# Nanobody variants against a SUI1 family protein

The target is a translation initiation factor SUI1 family protein from Chloroflexota.

Target sequence: MSNNKTVWSSEEGDLRKKQSASHTKSLPPQQQTIYLHRETSGRNGTPVSLVKNLVLSAEDMKALAKKLKQQCGTGGTIKDGVIEIQGEHRQKIAEILMKLGYKVKIAGG

Starting nanobody, numbered sequentially rather than by an antibody scheme: EVQLLESGGGEVQPGGSLRLSCAASGFTLSDDSTHWYRQAPGKQREWVSTILYKDLTFYASSVKGRFTISRDNAKNTLYLQMSSLRAEDTAVYYCAKVDFSKETWTTTLYWGQGTLVTVKP

This is the structural model for those sequences.
């Protein structure tokens, strides 16, 4: 028996699903591209990793944010549909999201 | 060698229940995210559910509240408990493993061979 494979890289995804952009339903990970940004503005310039373009229900977003905080060993919050993780953790966050099946793009910041 | 072998498919009546199993070899389920997908005749393969770590689970909206994904790490086996089955759930069900390479920034999805679930009209 041989395994079937589907391979993809981190790149811009196609978001043409009918139930797009609503926070009442979660979209399949394979049909989304998640953008990871770094923000350094603030009182002391501490880096913040931003997880953008998630289309998840409120419940699912809270669960994902909790796991990201646990895996990064730091604090974070959800603001306007964006998960904010304290510190520079974009590489680890990308790893977790890609294991969930998301396409991930790390952007400058 | 990574292998995934689904079982537990069959015919059920509407409203019925079925439990699918996916025996994994060549890797440890608890170290990875694993998934269920399905493919109805003439349609594209679609995502059903994902389990990551012990407790983080995700479901497609069409199955949420009716299907439950789980793992038995001692048996290295993934499960999908299906209840309140409907005609539109008729499909070949596949388990899948996601593998990620930091060096190439690529994801590979490994598939099982599938098990057929038929919900009689």
């Amino acid at each position: 028996m041989s395994n079937n494979k589907t391979v993809w890289s981190s790149e811009e995804g196609d978001l043409r699903k009918k139930q797009s952009a609503s926070h009442t339903k979660s979209l399949p990970p394979q049909q989304q591209t998640i953008y990871l940004h770094r923000e350094t503005s603030g009182r002391n310039g501490t880096p913040v990793s931003l997880v953008k373009n998630l289309v998840l229900s409120a419940e699912d977003m809270k669960a994902l944010a909790k796991k990201l905080k646990q895996q990064c060993g730091t604090g974070g919050t959800i603001k306007d549909g964006v998960i904010e993780i304290q510190g520079e953790h974009r590489q680890k966050i990308a790893e977790i999201l890609m294991k969930l099946g998301y396409k991930v793009k790390i952007a400058g910041g | 060698e990574v292998q995934l072998l689904e079982s537990g498919g069959g015919e059920v009546q509407p409203g019925g229940s079925l439990r699918l199993s996916c025996a994994a070899s060549g890797f440890t389920l608890s170290d990875d995210s694993t998934h269920w997908y399905r493919q109805a005749p003439g349609k594209q393969r679609e995502w059903v559910s994902t389990i990551l770590y012990k407790d983080l689970t995700f479901y497609a909206s069409s199955v949420k509240g009716r299907f439950t994904i789980s793992r038995d790490n001692a048996k290295n086996t993934l499960y999908l408990q299906m209840s309140s089955l409907r005609a539109e759930d008729t499909a070949v069900y596949y388990c899948a493993k996601v593998d990620f390479s930091k060096e190439t920034w690529t994801t590979t999805l490994y598939w099982g061979q599938g098990t057929l679930v038929t919900v009689k009209p």

All structures and outcomes here are computed, with each comparison settled by scoring a modelled interface rather than by experiment.

## Side chains of the three binding loops

What happens when the binder's CDR3 takes both Phe100 to Leu and Thr106 to Trp?

Prediction: The modelled interface deteriorates sharply, and the starting design is kept. Phe100 originally rests against target Glu95 and Met98, while Thr106 only grazes Met98. The variant cannot be placed reliably, so its contacts are unknown. Losing the aromatic ring may matter, but the two substitutions are not tested separately.

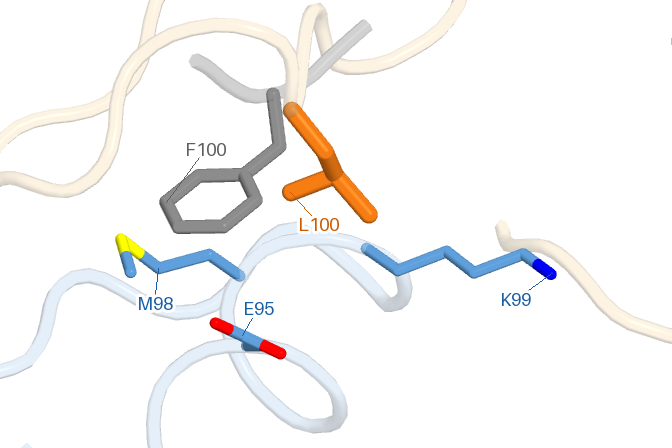
Phe100 to Leu near target Glu95, Met98 and Lys99, with the old side chain gray, the new one orange and target residues blue. Each close-up shows one of several predicted models, with close polar atoms joined by dashes; some don't hold up in repeat predictions, and the text doesn't count them.

How does the binder fare with Ser33 to Glu in CDR1?

Prediction: Predicted binding is much weaker, so serine stays. Ser33 lies just within reach of target Lys99 and Leu100, and the variant has no dependable pose. A nearby lysine might seem to invite an acid, but glutamate may be too long for this space, or costly to bury beside leucine.

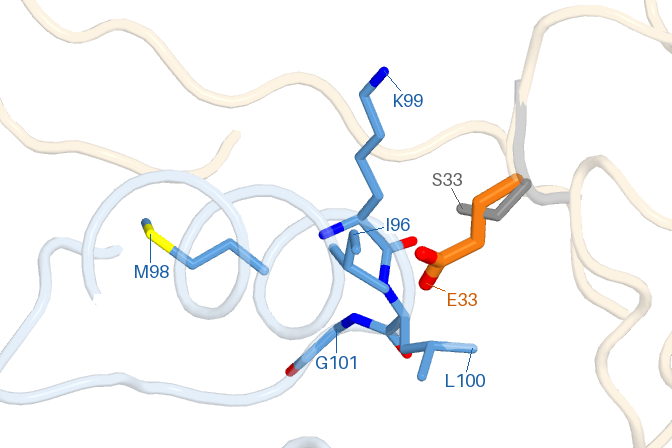
Ser33 to Glu, overlaid on the earlier pose, near target Met98, Lys99, Leu100 and Gly101.

What follows from Leu56 to Gly in the binder's CDR2?

Prediction: Predicted affinity decreases, and leucine is retained. Binder Leu56 packs against Ala63 and Lys67 on a target helix. The variant's placement is uncertain, but glycine has no side chain to cover that surface and may also loosen the loop.

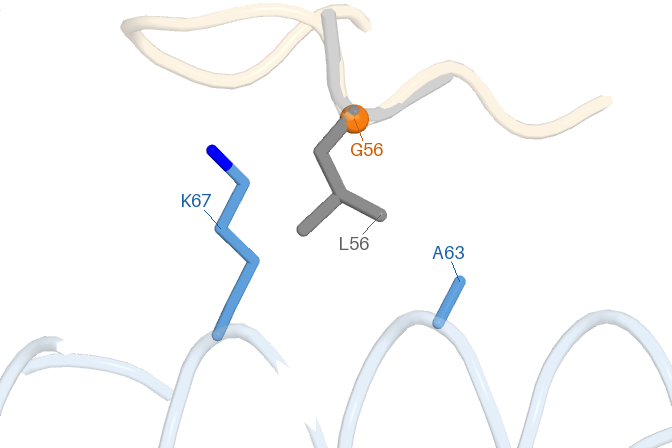
Leu56 to Gly, overlaid on the earlier pose, beside target Ala63 and Lys67.

Also in CDR2, what is the effect of Phe58 to Lys?

Prediction: The variant is far inferior by the score and is set aside. The binder's Phe58 ring lies against target Leu100, whereas the lysine variant finds no convincing position. Exchanging a nonpolar ring for a flexible, charged chain probably sacrifices hydrophobic packing.

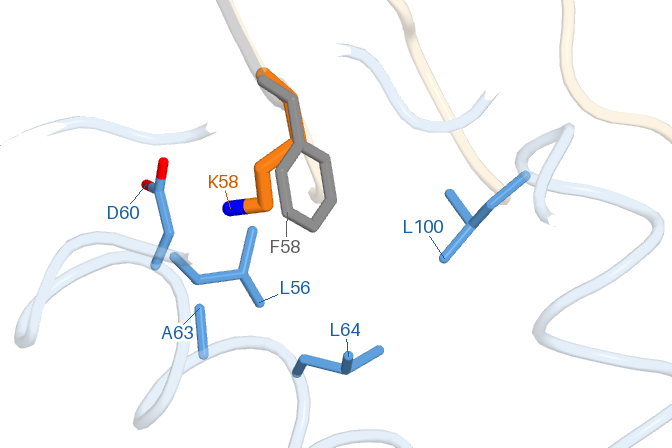
Phe58 to Lys, superimposed on the earlier pose, among target Leu56, Asp60, Leu64 and Leu100.

## Along CDR3

How does Trp105 to Thr affect the binder?

Prediction: This substitution is predicted to be deleterious and is not kept. Trp105 spans Gln91, Ala94 and Met98 along a target helix. No trustworthy pose emerges with threonine, which is probably too short to reach across successive helical turns as the indole does.

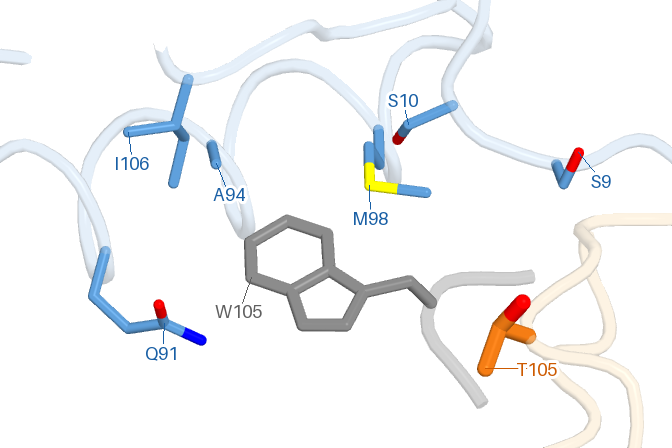
Trp105 to Thr, overlaid on the earlier pose, near target Gln91, Ala94 and Met98.

What comes of pairing Phe100 to Gln with Thr108 to Ser?

Prediction: Predicted affinity decreases steeply, and both substitutions are dropped. Binder Phe100 covers target Glu95 and Met98, while Thr108 has no consistent partner. The variant's contacts cannot be assigned. Replacing the ring with a polar amide is the likelier cause, although this pair does not isolate it.

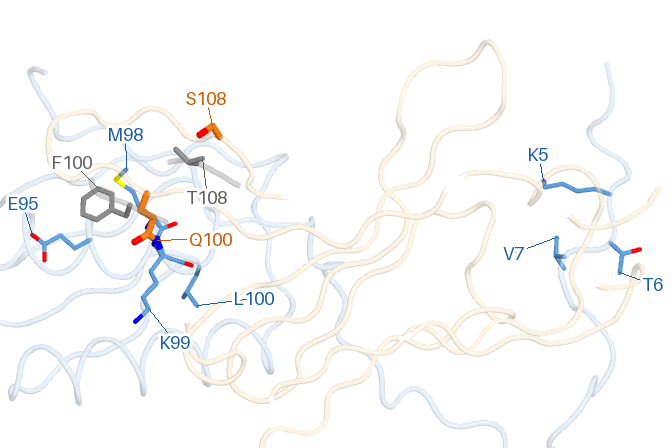
Phe100 to Gln and Thr108 to Ser, shown with target Lys5, Val7, Glu95 and Met98.

At the end of CDR3, what does Tyr110 to Trp do?

Prediction: It is predicted to be neutral, and the starting design remains the best so far. Neither ring makes a lasting contact with the target. Elsewhere, binder Trp105 loses its packing against target Gln91, which suggests that this particular contact is dispensable.

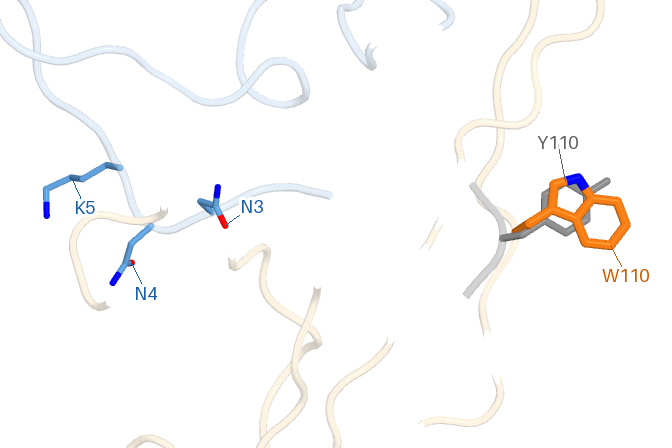
Tyr110 to Trp, shown with target Asn3, Asn4 and Lys5.

How does Phe100 to His compare with the best design so far?

Prediction: Predicted binding is far weaker, so Phe100 stays. Its packing against target Glu95 and Met98 gives way to an uncertain pose. This single substitution shows that the position matters in the model. Histidine is aromatic but smaller and more polar, so a large hydrophobic ring seems preferred, consistent with the leucine and glutamine variants.

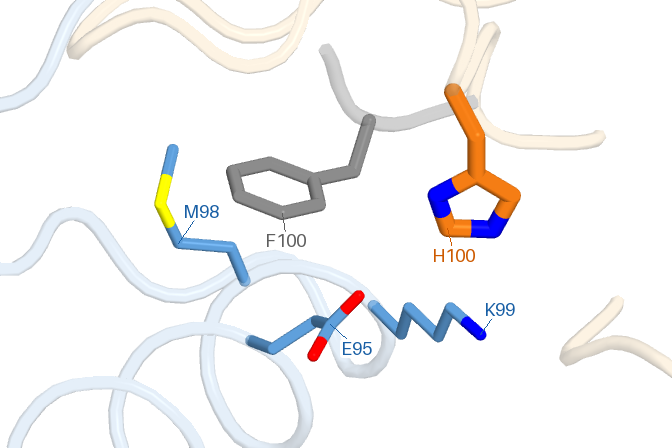
Phe100 to His, superimposed on the earlier pose, beside target Glu95, Met98 and Lys99.

## CDR2 and the neighbouring loops

What happens with Phe58 to Arg in the binder's CDR2?

Prediction: The modelled interface deteriorates greatly, and phenylalanine is retained. No reliable arrangement replaces its contact with target Leu100. Arginine has a flat end group, yet it fares much as lysine does, suggesting that this partly nonpolar patch suits an uncharged ring better than a positive side chain.

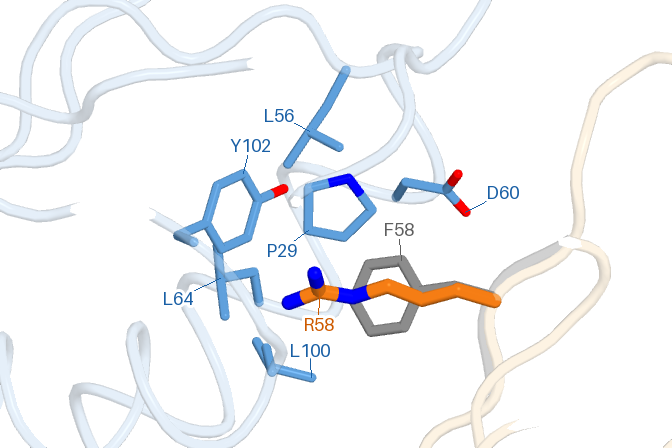
Phe58 to Arg, overlaid on the earlier pose, near target Pro29, Leu56, Asp60 and Leu100.

What results from His35 to Glu in CDR1 together with Thr107 to Trp in CDR3?

Prediction: The pair is predicted to be strongly deleterious, and neither is kept. Binder His35 lightly brushes target Lys99 and Leu100, as Thr107 does target Met98. The variant cannot be positioned with confidence. A buried charge or an oversized ring could be responsible, but the contacts do not settle it.

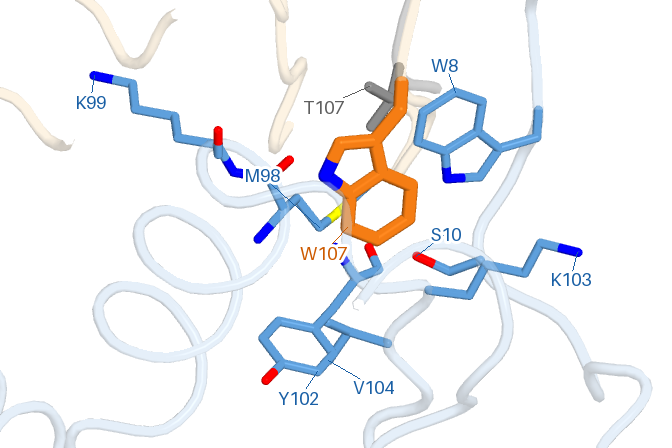
Thr107 to Trp, overlaid on the earlier pose, near target Trp8, Met98 and Tyr102.

How does the binder respond to Leu56 to Lys in CDR2?

Prediction: There is a large decrease in predicted affinity, so leucine stays. Its original partners are target Ala63 and Lys67, and the new contacts are unresolved. Both glycine and lysine plausibly give up nonpolar packing. Lysine may also be repelled by target Lys67, which would explain its greater cost.

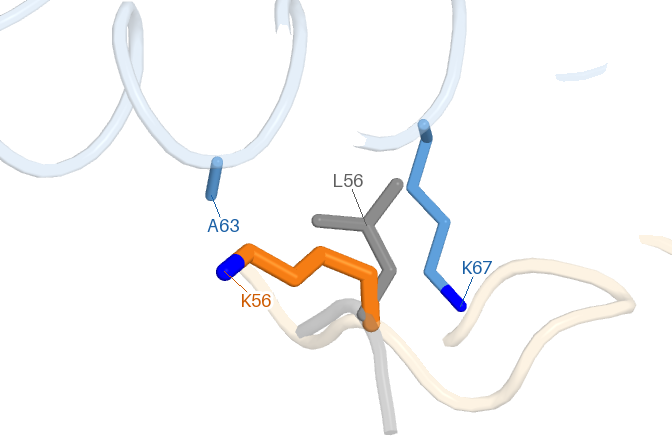
Leu56 to Lys, superimposed on the earlier pose, beside target Ala63 and Lys67.

## Threonines of CDR3

What is the effect of Thr106 to Tyr?

Prediction: Predicted binding is about the same, and the substitution is not adopted. Binder Thr106 skims target Met98, while tyrosine finds no steady partner. The pose shifts, bringing binder Lys54 close to the like charge of target Lys66, with no evident net penalty.

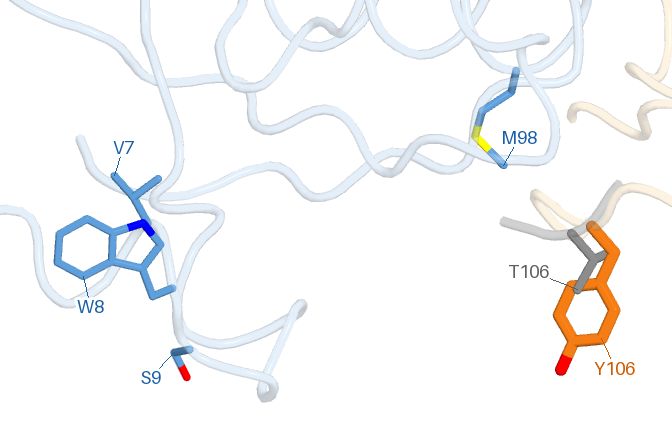
Thr106 to Tyr, shown with target Val7, Trp8, Ser9 and Met98.

Two positions along, how does Thr108 to Leu fare?

Prediction: The variant is roughly level by the score, so the starting design stands. Neither side chain engages the target consistently, and added hydrophobicity presumably offers little without a surface to cover. Binder His35 gains a hydrogen bond to target Gln30, but the outcome does not reflect it.

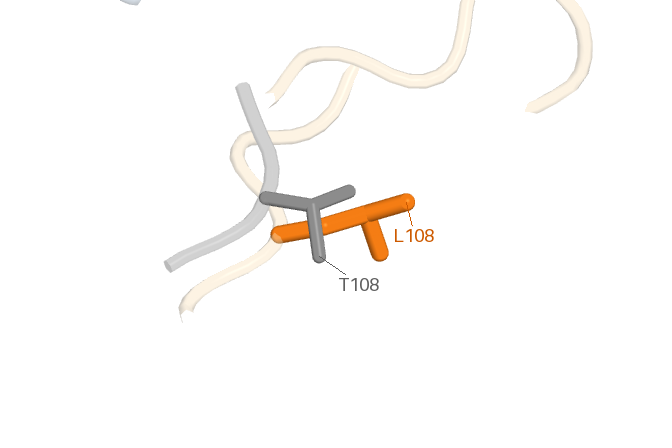
Thr108 to Leu, with the old binder overlaid on the new pose and no target residue near enough to draw.

## Loops facing the target's helices

What happens when Ser33 to Thr in CDR1 accompanies Thr57 to Ile in CDR2?

Prediction: The modelled interface improves, and this variant becomes the best design so far. Binder Thr33 packs against target Lys99, which serine only grazed. Position 57 has no stable target contact before or after. Elsewhere, binder Asp55 gains a salt bridge to target Lys67, while binder Leu56 and Phe100 add packing against target Leu64 and Lys99, respectively. Threonine's extra methyl group may fill a small gap, but an indirect contribution from Ile57 cannot be excluded.

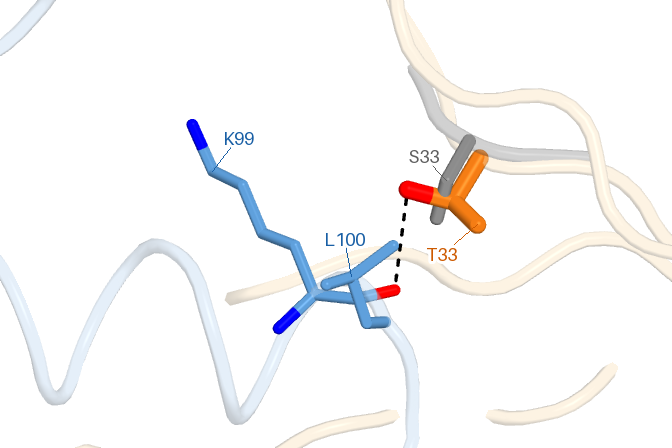
Ser33 to Thr beside target Lys99 and Leu100.

With Thr33 and Ile57 in place, what does Thr107 to Asn in CDR3 do?

Prediction: Predicted binding is much stronger, and Asn107 is carried forward. In the preceding design, binder Thr107 packs against target Met98 and shares a backbone-to-backbone hydrogen bond with target Trp8. Asparagine instead hydrogen-bonds to the backbone of target Met98 and Tyr102 and rests against Gly101. Its amide can both donate and accept hydrogen bonds, which probably suits the exposed backbone where the helix ends.

The pose also shifts. Binder Asp31 gains a backbone hydrogen bond to target Lys99, and binder Val98 and Lys102 gain packing against target Gly101 and Glu95. Binder Thr33, Trp47 and Tyr53 lose packing against target Lys99, Pro29 and Gln71, respectively.

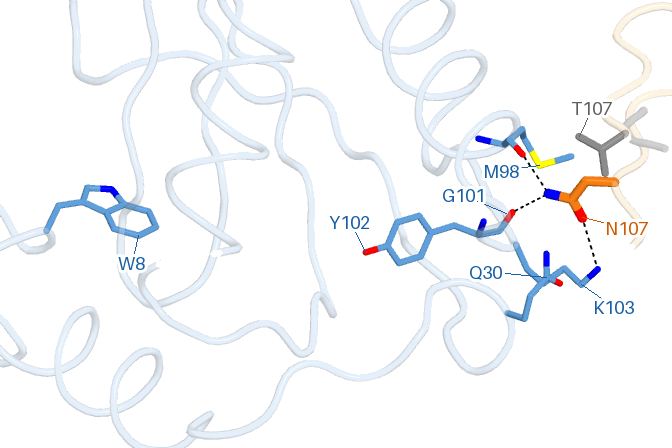
Thr107 to Asn, shown with target Trp8, Met98, Gly101 and Tyr102.

On that design, what follows from Asp32 to Gly in CDR1 plus Tyr53 to Asp in CDR2?

Prediction: Predicted affinity increases, and both substitutions join the best design so far. Binder Tyr53 leans on target Lys67, whereas Asp53 forms a salt bridge with it, and the bridge from binder Asp55 disappears. Position 32 stays in marginal contact with target Lys99, and binder Val98 gains packing against target Leu100. The new charge pair may be better placed, or glycine may let CDR1 settle, but their effects cannot be separated.

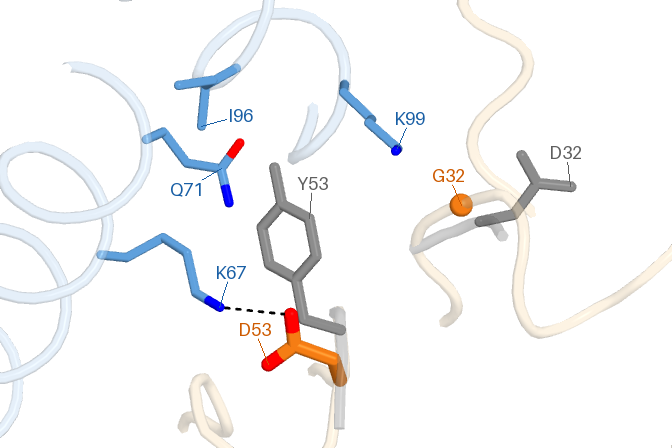
Tyr53 to Asp and Asp32 to Gly, shown with target Lys67, Gln71, Ile96 and Lys99.

How does this design fare with Thr33 to Leu in CDR1?

Prediction: By the score it is far inferior, so threonine stays. Binder Thr33 now hydrogen-bonds to the backbone of target Lys99 and packs against Leu100. Leucine keeps the packing but has no hydroxyl for the bond. Also lost are the hydrogen bonds from binder Asp31 to target Lys99 and from binder Asn107 to target Gly101. Binder Val98 trades target Leu100 for Lys99, and binder Tyr37 gains a hydrogen bond to target Gln30. Together with the glutamate variant, this suggests a tight site suited to a small hydroxyl-bearing residue.

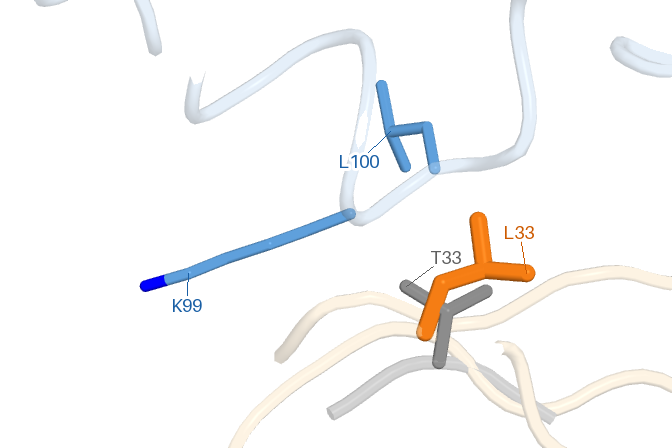
Thr33 to Leu beside target Lys99 and Leu100.

## The whole interface

The best design overall carries Asp32 to Gly, Ser33 to Thr, Tyr53 to Asp, Thr57 to Ile and Thr107 to Asn. Its predicted binding is far stronger than that of the start, and its interface is modelled with confidence.

Final sequence: EVQLLESGGGEVQPGGSLRLSCAASGFTLSDGTTHWYRQAPGKQREWVSTILDKDLIFYASSVKGRFTISRDNAKNTLYLQMSSLRAEDTAVYYCAKVDFSKETWTNTLYWGQGTLVTVKP

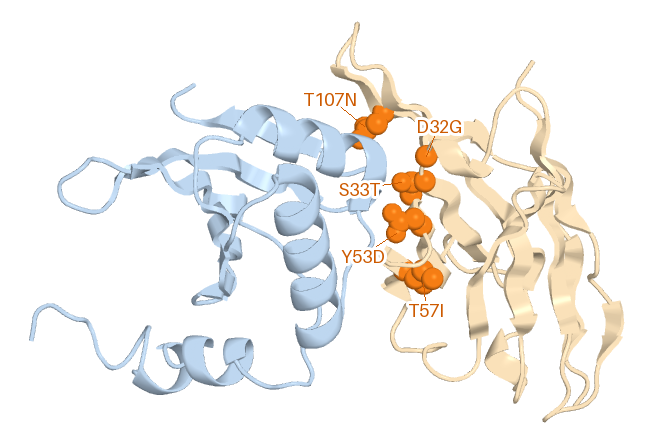
The final complex, with the target pale blue, the binder pale orange and side chains that differ from the start as orange spheres.

The predictions favor a binder that covers two target helices with nonpolar side chains. In CDR3, large aromatics are preferred: Phe100 against target Glu95, Met98 and Lys99, and Trp105 against target Ala94, Glu95 and Met98. In CDR2, binder Leu56 covers target Ala63, Leu64, Lys67 and Leu100, while binder Phe58 ends up against target Leu56 and Asp60.

Around this packing, they favor short polar side chains that reach the target's backbone: binder Asn107 at target Met98, Gly101 and Tyr102, and binder Thr33 at target Lys99. Complementary charges complete the modelled site, with binder Asp53, Lys64 and Lys102 pairing with target Lys67, Glu59 and Glu95, although none of these bridges is tested alone.

On the binder, the predictions argue against positive charge at 56 or 58, smaller or more polar residues at 56, 100 or 105, and longer side chains at 33. Enlarging residues with little target contact, as at 106, 108 and 110, brings no predicted gain.